# Side-chain swaps in a minibinder against a DUF86 protein

The target is a DUF86 domain-containing protein from Caldicellulosiruptor.

Target sequence: MVKRDVILSKISQLKEYIDFLKEIRNTPKEEYISNKFVYGSAERFLHLAIEAIFDICNHIISDLHLRKPENYKDIFKVLFENNIINKTQFEKFSKMAGFRNILVHDYAKINREMVYEIILNNLNDFEDFIDTISEYI

Starting binder sequence: SREEELKRKYKERFRPEYERLDEYERRIEEALDRNDLEEAERLLSEYMDAGDKLMEKLEKAAAGEISIATLLGPEYVALVKAYMRKRAARKAAQ

Modelled complex:
């Protein structure tokens, strides 16, 4: 049985990161690319959002005593194997988690245009994750 | 709880780094209170750099033992939002 209060608290934290990232959409691309405060904050909040997702999943896995994941991608495989998420969700959330690879390079070499495109086009996947977990718990 | 023990462990291990972030937070709040948006933005940039360095240390030290999101609270989200609100208000008044 999952510890609902702990997971809800982490979801609230994740929602704050996503809300900030949505506000970045109001920044013209040229300003985003050239303004260290804007792109640095966006890179940080995206990274923390992905880490919060991993944290939520690991809490669920631990609370249900499921097999221990071997790596970040395996986290969603464990949830899929246990019918917590379906195949479409597994594929979507695995892609979303893959954005971490962009963010764990040397921070001086992070591809700002790629992060900006994620912010424009892919935040719905984070919201879908929140909805899925909220219905499950 | 184990999570709270781990938070205490890493906060103590990297106490100078966390104290540096706390000092930036205080200075940013003070700049925002006096509407010094240029200073607040400069401090926020430095704050983000310091936070990135701590995040790298935590990733290495924690080795997946506890989430980085748990070790770094969302305090800077609140400060960034406060800055953005004041910047928008200044632009609207021009």
């Amino acid at each position: 049985m999952v510890k609902r209060d702990v997971i809800l608290s982490k979801i609230s934290q994740l929602k704050e990161y996503i809300d900030f990232l949505k506000e970045i959409r109001n920044t013209p691309k040229e300003e985003y690319i050239s303004n260290k405060f804007v792109y640095g904050s966006a890179e940080r909040f995206l990274h923390l959002a992905i880490e919060a997702i991993f944290d939520i999943c690991n809490h669920i896995i631990s609370d249900l005593h499921l097999r221990k994941p071997e790596n970040y991608k395996d986290i969603f495989k464990v949830l899929f194997e246990n019918n917590i998420i379906n195949k479409t969700q597994f594929e979507k959330f695995s892609k979303m988690a893959g954005f971490r690879n962009i963010l764990v390079h040397d921070y001086a070499k992070i591809n700002r245009e790629m992060v900006y495109e994620i912010i424009l086009n892919n935040l719905n996947d984070f919201e879908d994750f929140i909805d899925t977990i909220s219905e499950y718990i | 709880s184990r999570e709270e023990e781990l938070k205490r462990k890493y906060k103590e291990r990297f106490r100078p780094e966390y104290e540096r972030l706390d000092e930036y937070e205080r200075r940013i709040e003070e700049a925002l209170d006096r509407n010094d948006l240029e200073e607040a933005e400069r401090l926020l940039s430095e704050y983000m750099d310091a936070g990135d360095k701590l995040m790298e240390k935590l990733e290495k030290a924690a080795a997946g033992e506890i989430s980085i999101a748990t070790l770094l609270g969302p305090e800077y989200v609140a400060l960034v939002k406060a800055y953005m609100r004041k910047r928008a208000a200044r632009k609207a008044a021009q």

All structures and binding effects here are computed predictions, not measurements.

## 1. M48E/E59T/I68N/Y76T

The starting binder is the first reference. Its M48 and E59 (helix 2) meet target R44 and R100, respectively, I68 (helix 3) lies against target E51, and Y76 (helix 4) covers target R44 and F45.

The predicted verdict is a large loss. The mutant cannot be placed reliably on the target. Trading bulky side chains for polar ones probably removes needed packing, although no single swap can be blamed.

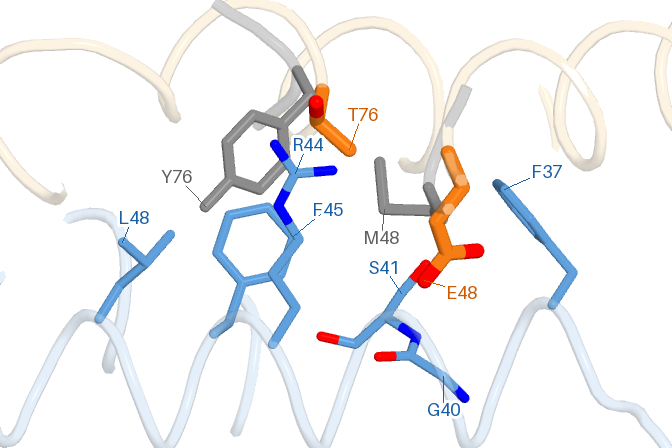
M48E and Y76T near target F37, R44 and F45, with old side chains gray, new ones orange and target residues blue. Here and below, any dashes link polar atoms that lie close in one sampled model; the description keeps to bonds found in a majority of the models.

## 2. E3M/E41T/V77I/R87Q

Binder E3 (helix 1) and R87 (helix 4) form salt bridges with target K10 and E31, respectively. E41 (helix 2) touches target F37, and V77 (helix 4) touches target Y17 and F45.

This mutant is expected to bind far less tightly than the reference. No dependable complex emerges, so the removal of the charge pairs is only a possible cause.

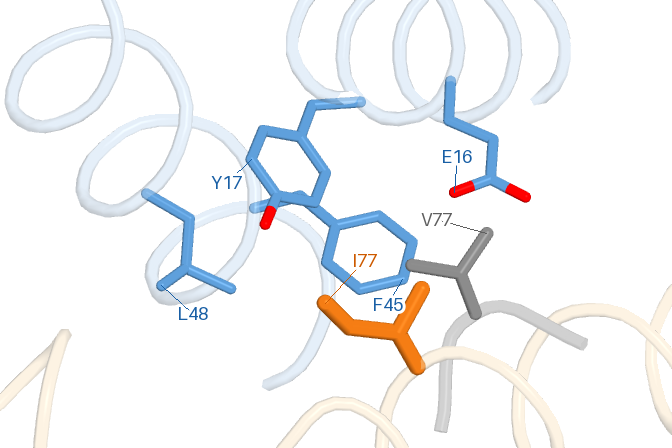
V77I beside target E16, Y17, F45 and L48.

## 3. E29R/A69S

Binder E29 (helix 1) has no lasting target contact. A69 (helix 3) rests on target E51 and A52, with a backbone hydrogen bond to target Q13.

Predicted affinity is similar to that of the reference, and neither swap is kept. R29 finds no partner, and serine seems small enough to preserve alanine's contacts.

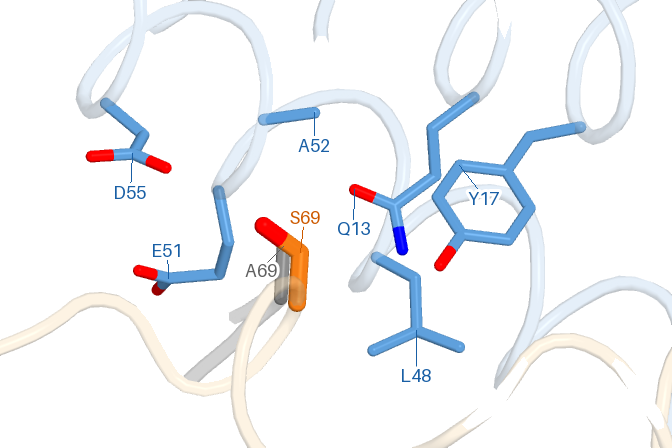
A69S beside target Q13, E51 and A52.

## 4. G51E/E59D

On binder helix 2, G51 grazes target R44, while E59 pairs with target R100 but lies near the like charge of target E51.

With these swaps installed, the binder is predicted to be about equivalent, and the reference stands. The new glutamate pairs with target R44, and D59 keeps its bridge while avoiding the repulsion. These apparently helpful contacts do not explain the flat result.

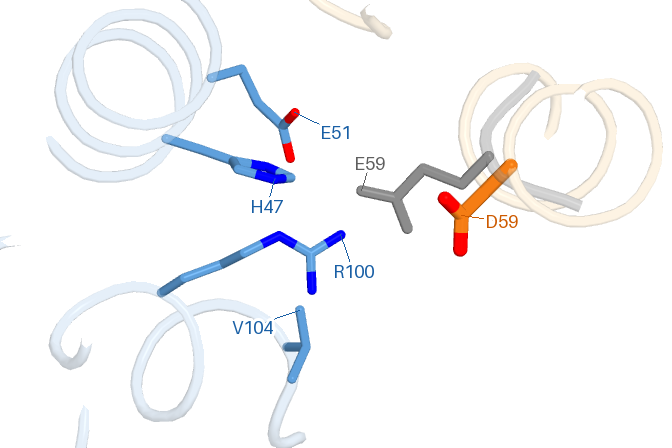
E59D among target H47, E51, R100 and V104.

## 5. D52N/E56R/A69S/V80W

On binder helix 2, D52 pairs with target R44 and touches target Y107, while E56 has no steady partner. A69 meets target Q13, E51 and A52, and V80 (helix 4) faces target F20, F37 and F45.

After these swaps, the modelled binder holds the target more tightly and becomes the reference. N52 hydrogen-bonds to the backbone of target G40. R56 pairs with target E43 and reaches target L103 and V104, while W80 sets a larger ring against the phenylalanines. The binder shifts, loosening contact at position 69, losing the bridge from E3 to target K10 and gaining one from K81 to target E16. Charge matching and aromatic packing may both contribute.

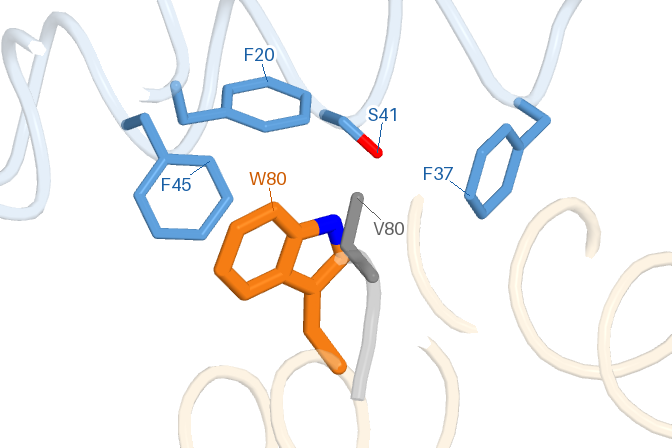
V80W against target F20, F37, S41 and F45.

## 6. R56E/V77T

Binder R56 engages target E43, L103 and V104, and V77 now leans on target F45.

The computed verdict is a loss. E56 makes no lasting contact, and T77 touches target E16. Reversing the charge that faces target E43 is the likelier cause, though the swaps are not separated here.

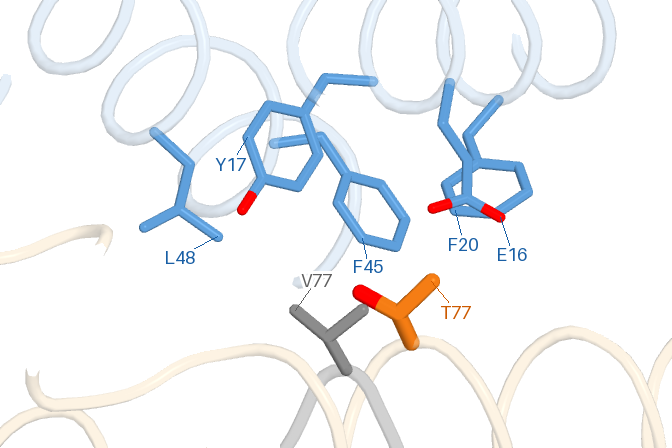
V77T near target E16, F20 and F45.

## 7. E59S/Y76F

Binder E59 contacts target H47, R100 and V104, still close to the acidic target E51. Y76 hydrogen-bonds to target S41 and covers target R44 and F45.

This mutant is expected to bind far more tightly than the reference, and replaces it. S59 hydrogen-bonds to target H47 and, through its backbone, to target R100. F76 keeps the ring contacts without the hydroxyl. Binder M55, K60 and A63 gain contacts with target L48, V104 and Y72, respectively. A small neutral residue at 59 may permit a closer approach, but F76 could share the credit.

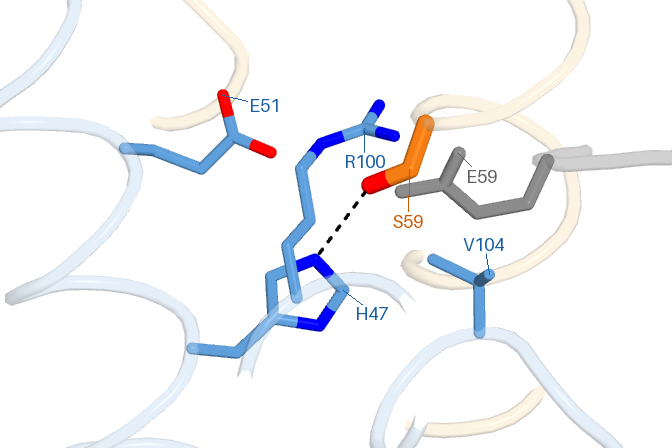
E59S among target H47, E51, R100 and V104.

## 8. I68L/V77T

Binder I68 rests against target E51, whereas V77 only skims the surface around target Y17, F20 and F45.

Modelled affinity is similar to that of the reference, which is retained. L68 touches target H47 and E51, and T77 meets target F20. Both positions appear to tolerate replacements of similar size.

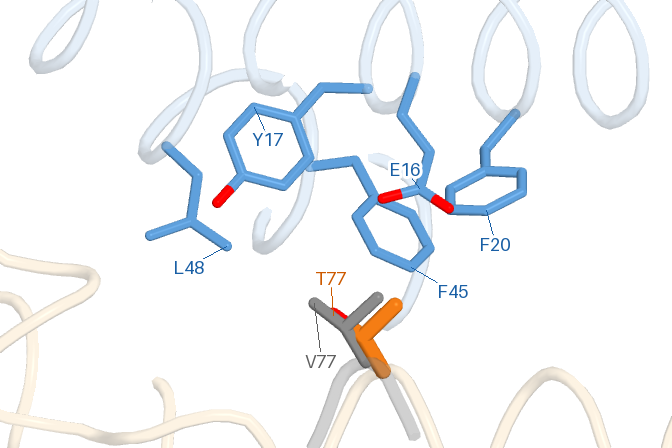
V77T near target Y17, F20 and F45.

## 9. E41N/E46S/M48E/N52I

Along binder helix 2, E41 touches target F37, E46 has no steady partner, and M48 lies across target F37, G40 and S41. N52 hydrogen-bonds to target G40 and R44.

With these swaps in place, the binder is predicted to be far inferior. It has no reliable bound arrangement. Burying a charge at 48 and removing the hydrogen-bonding amide at 52 are both plausible costs.

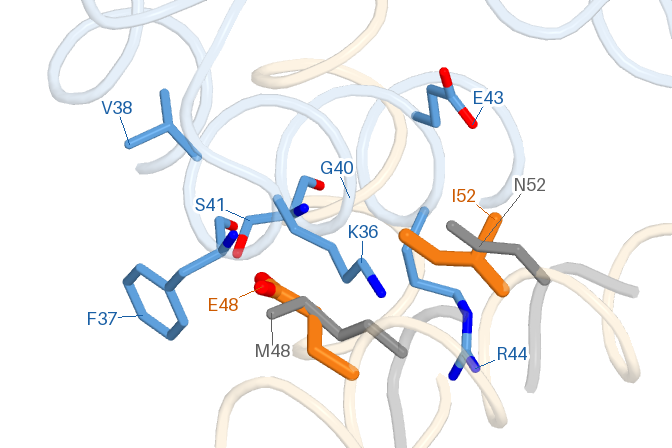
M48E and N52I laid onto the earlier design's pose, near target F37, G40, S41 and R44.

## 10. R56Y/I68M/F76Y/W80I

Binder R56 pairs with target E43, I68 touches target E51, and F76 covers target R44 and F45. W80 nestles against target F20, F37 and F45 and hydrogen-bonds to target S41.

After these swaps, the predicted hold is far looser than that of the reference. M68 and Y76 keep the old partners, but Y56 loses the salt bridge and I80 the hydrogen bond. Binder S59 also loses its hydrogen bonds. The missing charge and large ring are the likeliest causes.

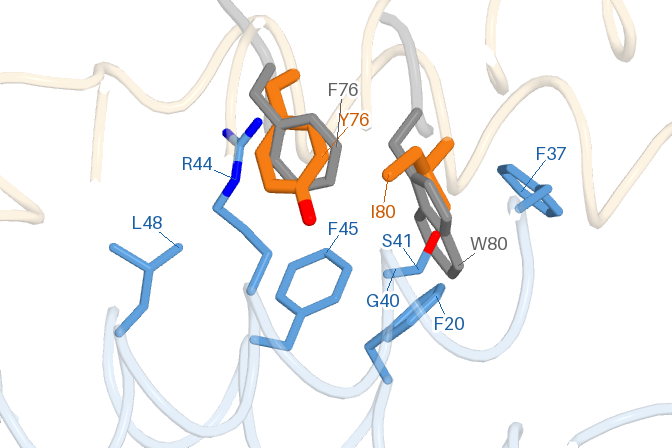
W80I and F76Y near target F20, F37, R44 and F45.

## 11. E41F/M48W/G51D/W80Y

Binder E41, M48 and W80 all adjoin target F37, and G51 brushes target R44.

The predicted verdict is a large loss. F41 stays on target F37, W48 adds hydrogen bonds to target F37 and S41, and D51 pairs with target R44. Y80 lacks tryptophan's bond to target S41. Contacts with target V104 and Y72 disappear, suggesting that extra bulk at one end of the interface unseats the other.

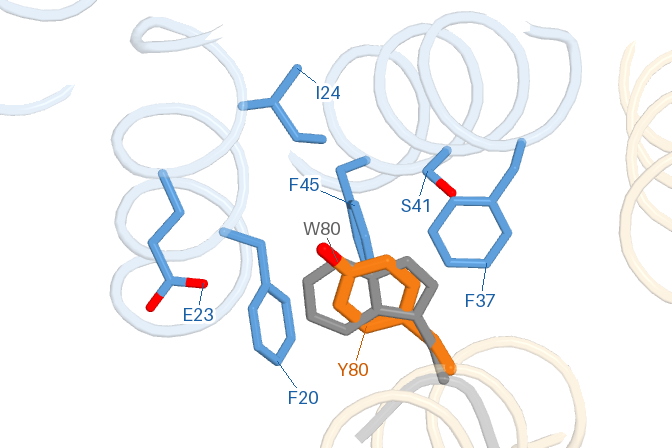
W80Y against target F20, F37, S41 and F45.

## 12. R56E/K81R

Binder R56 bridges to target E43 and lies along target L103 and V104. K81 (helix 4) pairs with target E16 and touches target F20.

This mutant is expected to bind less tightly than the reference. R81 preserves lysine's contacts, whereas E56 merely grazes target V104, and neighbouring binder S59 and K60 lose their holds. The charge reversal is probably responsible.

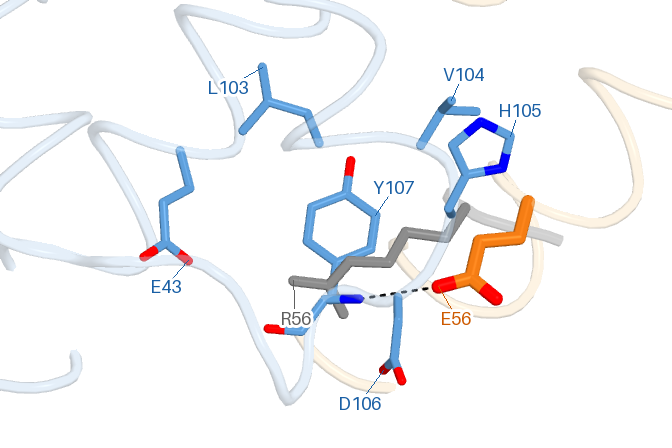
R56E near target E43, L103, V104 and Y107.

## 13. R56E/I68L

Binder R56 again starts paired with target E43, and I68 sits against target E51.

Computed affinity is lower than that of the reference. L68 keeps its partner, but the salt bridge and the hydrogen bonds of binder S59 vanish. Because I68L is tolerated in mutant 8, the evidence points to an acid at 56 being poorly suited to this acidic patch.

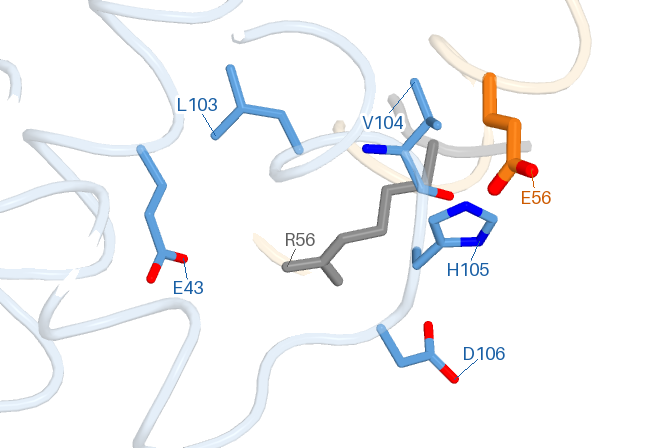
R56E near target E43, L103 and V104.

## 14. S59Q/K81R

Binder S59 hydrogen-bonds to target H47 and R100, while K81 meets target E16 and F20.

With this pair installed, the binder is predicted to be far inferior. Q59 bonds to target H47 and E51, yet contacts with target L48, V104 and Y72, all gained in mutant 7, are lost. R81 keeps the salt bridge but leaves target F20. The longer glutamine probably props the surfaces apart, implying that size matters at 59 even without a charge.

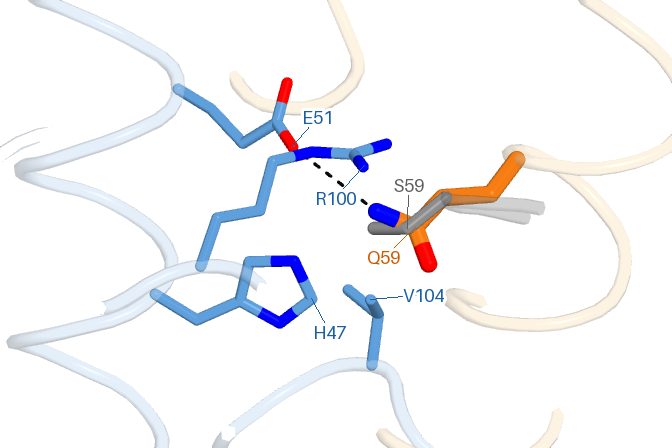
S59Q among target H47, E51, R100 and V104.

## 15. E46F/S67N

Binder E46 makes no persistent contact, and S67, in the loop before helix 3, hydrogen-bonds to target D55.

After these swaps, the modelled binder holds on about as tightly as the reference, and neither is kept. F46 remains unengaged, and N67 touches target D55 without the hydrogen bond, which suggests that this bond contributes little.

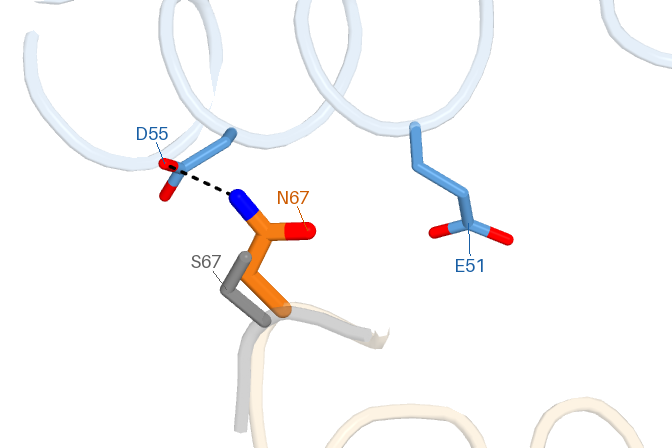
S67N beside target E51 and D55.

## 16. L44A/M84F

Binder L44 (helix 2) and M84 (helix 4) both press against target F37.

The modelled verdict is a loss. A44 still reaches that ring, but F84 meets target E23 instead. Binder E41 also leaves target F37, and W80 loses its bond to target S41. Thinner packing around target F37 is a likely explanation.

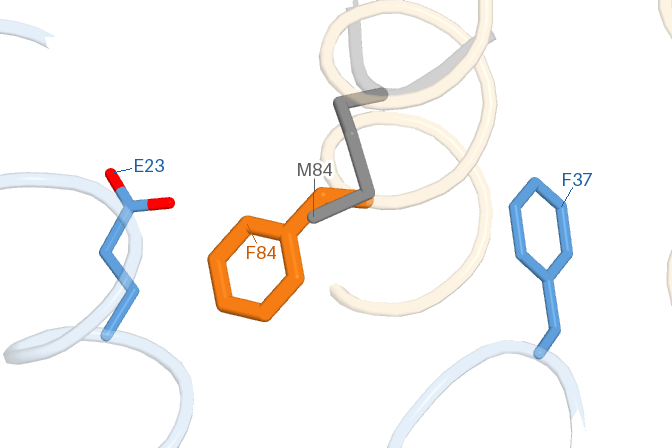
M84F near target E23 and F37.

## 17. R56D/K60F/W80Y/M84Y

Binder R56 pairs with target E43, K60 (helix 2) touches target V104, and W80 and M84 flank target F37.

This mutant is expected to bind far less tightly than the reference. The tyrosines maintain aromatic contacts, although Y80 makes no hydrogen bond to target S41. D56 and F60 find no stable partners, and S59 loses its bonds, so release of this end of helix 2 probably contributes.

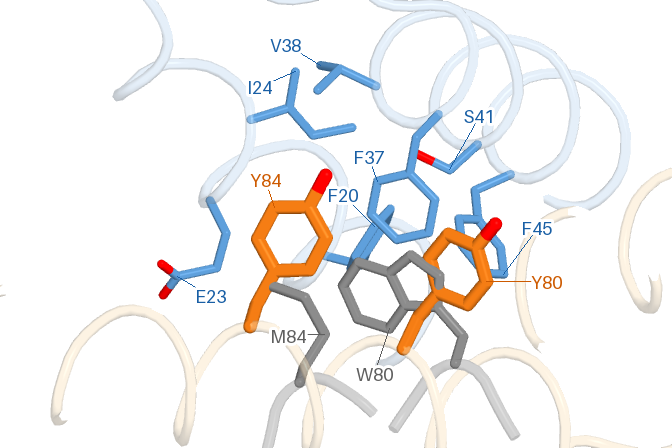
W80Y and M84Y near target F20, F37, S41 and F45.

## 18. M48F/N52D

Binder M48 spans target F37, G40 and S41, while N52 hydrogen-bonds to target R44 and the backbone of target G40.

Predicted affinity is far lower than that of the reference. F48 keeps methionine's partners. D52 gains a salt bridge to target R44, but loses the backbone bond and sits near the like charge of target E43. That repulsion, or a rigid ring replacing flexible methionine, may account for the drop.

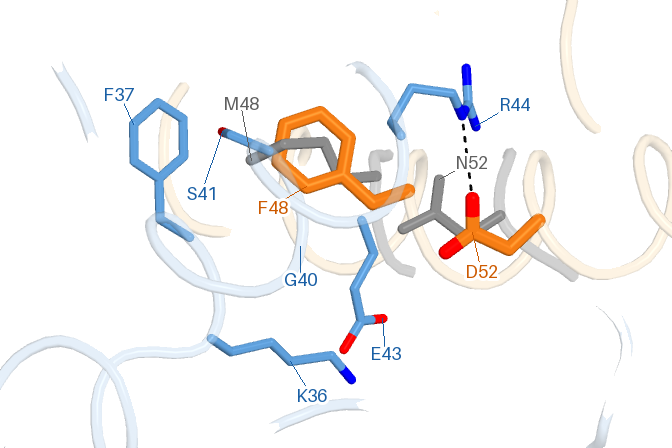
M48F and N52D near target F37, G40, E43 and R44.

## 19. E25L/R56E/S69A/W80V

Binder E25 (helix 1) has no steady partner, and S69 skims target Q13, Y17 and L48. R56 pairs with target E43, and W80 covers target F20, F37, S41 and F45.

With these swaps installed, the binder is predicted to be far inferior. It shifts, with A69 settling on target Y17 and A52. L25 and E56 are unengaged, and V80 no longer reaches target F37 or S41. Undoing much of mutant 5 probably removes the anchors for the reference's position.

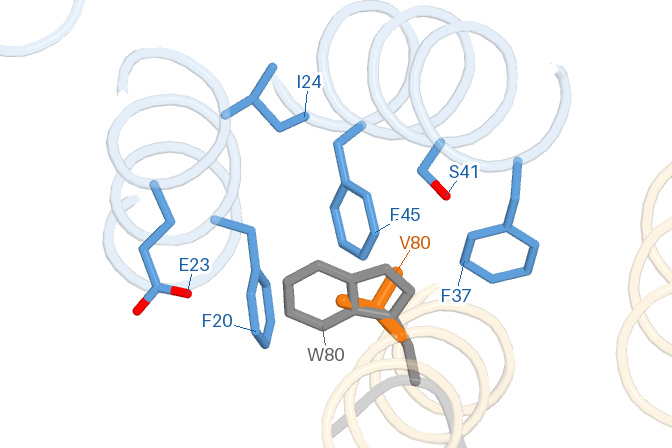
W80V near target F20, F37, S41 and F45.

## What the target wants from a binder

The best design is mutant 7, which carries D52N/E56R/E59S/A69S/Y76F/V80W and is predicted to bind far more tightly than the start.

Final sequence: SREEELKRKYKERFRPEYERLDEYERRIEEALDRNDLEEAERLLSEYMDAGNKLMRKLSKAAAGEISISTLLGPEFVALWKAYMRKRAARKAAQ

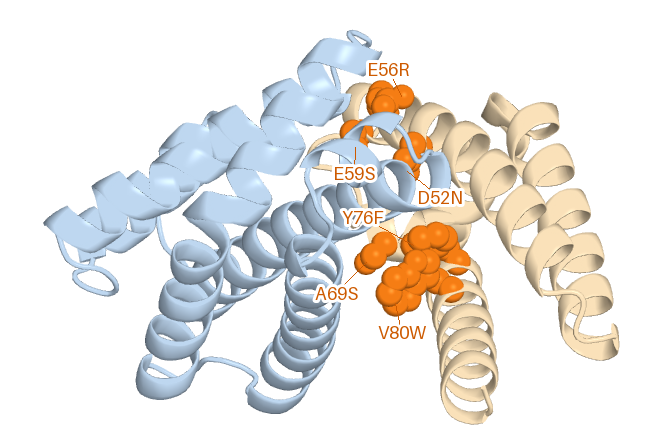
The final complex, with the target pale blue, the binder pale orange and side chains that differ from the start as orange spheres.

The predictions favor hydrophobic packing around target F20, F37 and F45, supplied by binder W80 with L44, M48, F76 and M84. Along helix 2, they favor a neutral amide at 52 for target G40 and R44, arginine at 56 for target E43, and a small serine at 59 beside target H47 and R100. These preferences are inferred from combined swaps.

Modest changes appear tolerated at binder positions 67, 68, 69 and 77. The predictions disfavor designs with an acid at 56, a long side chain at 59, a charged or aromatic residue at 48, or a smaller residue in place of W80. An added salt bridge or hydrogen bond seems to offer little when the neighbouring surfaces no longer fit.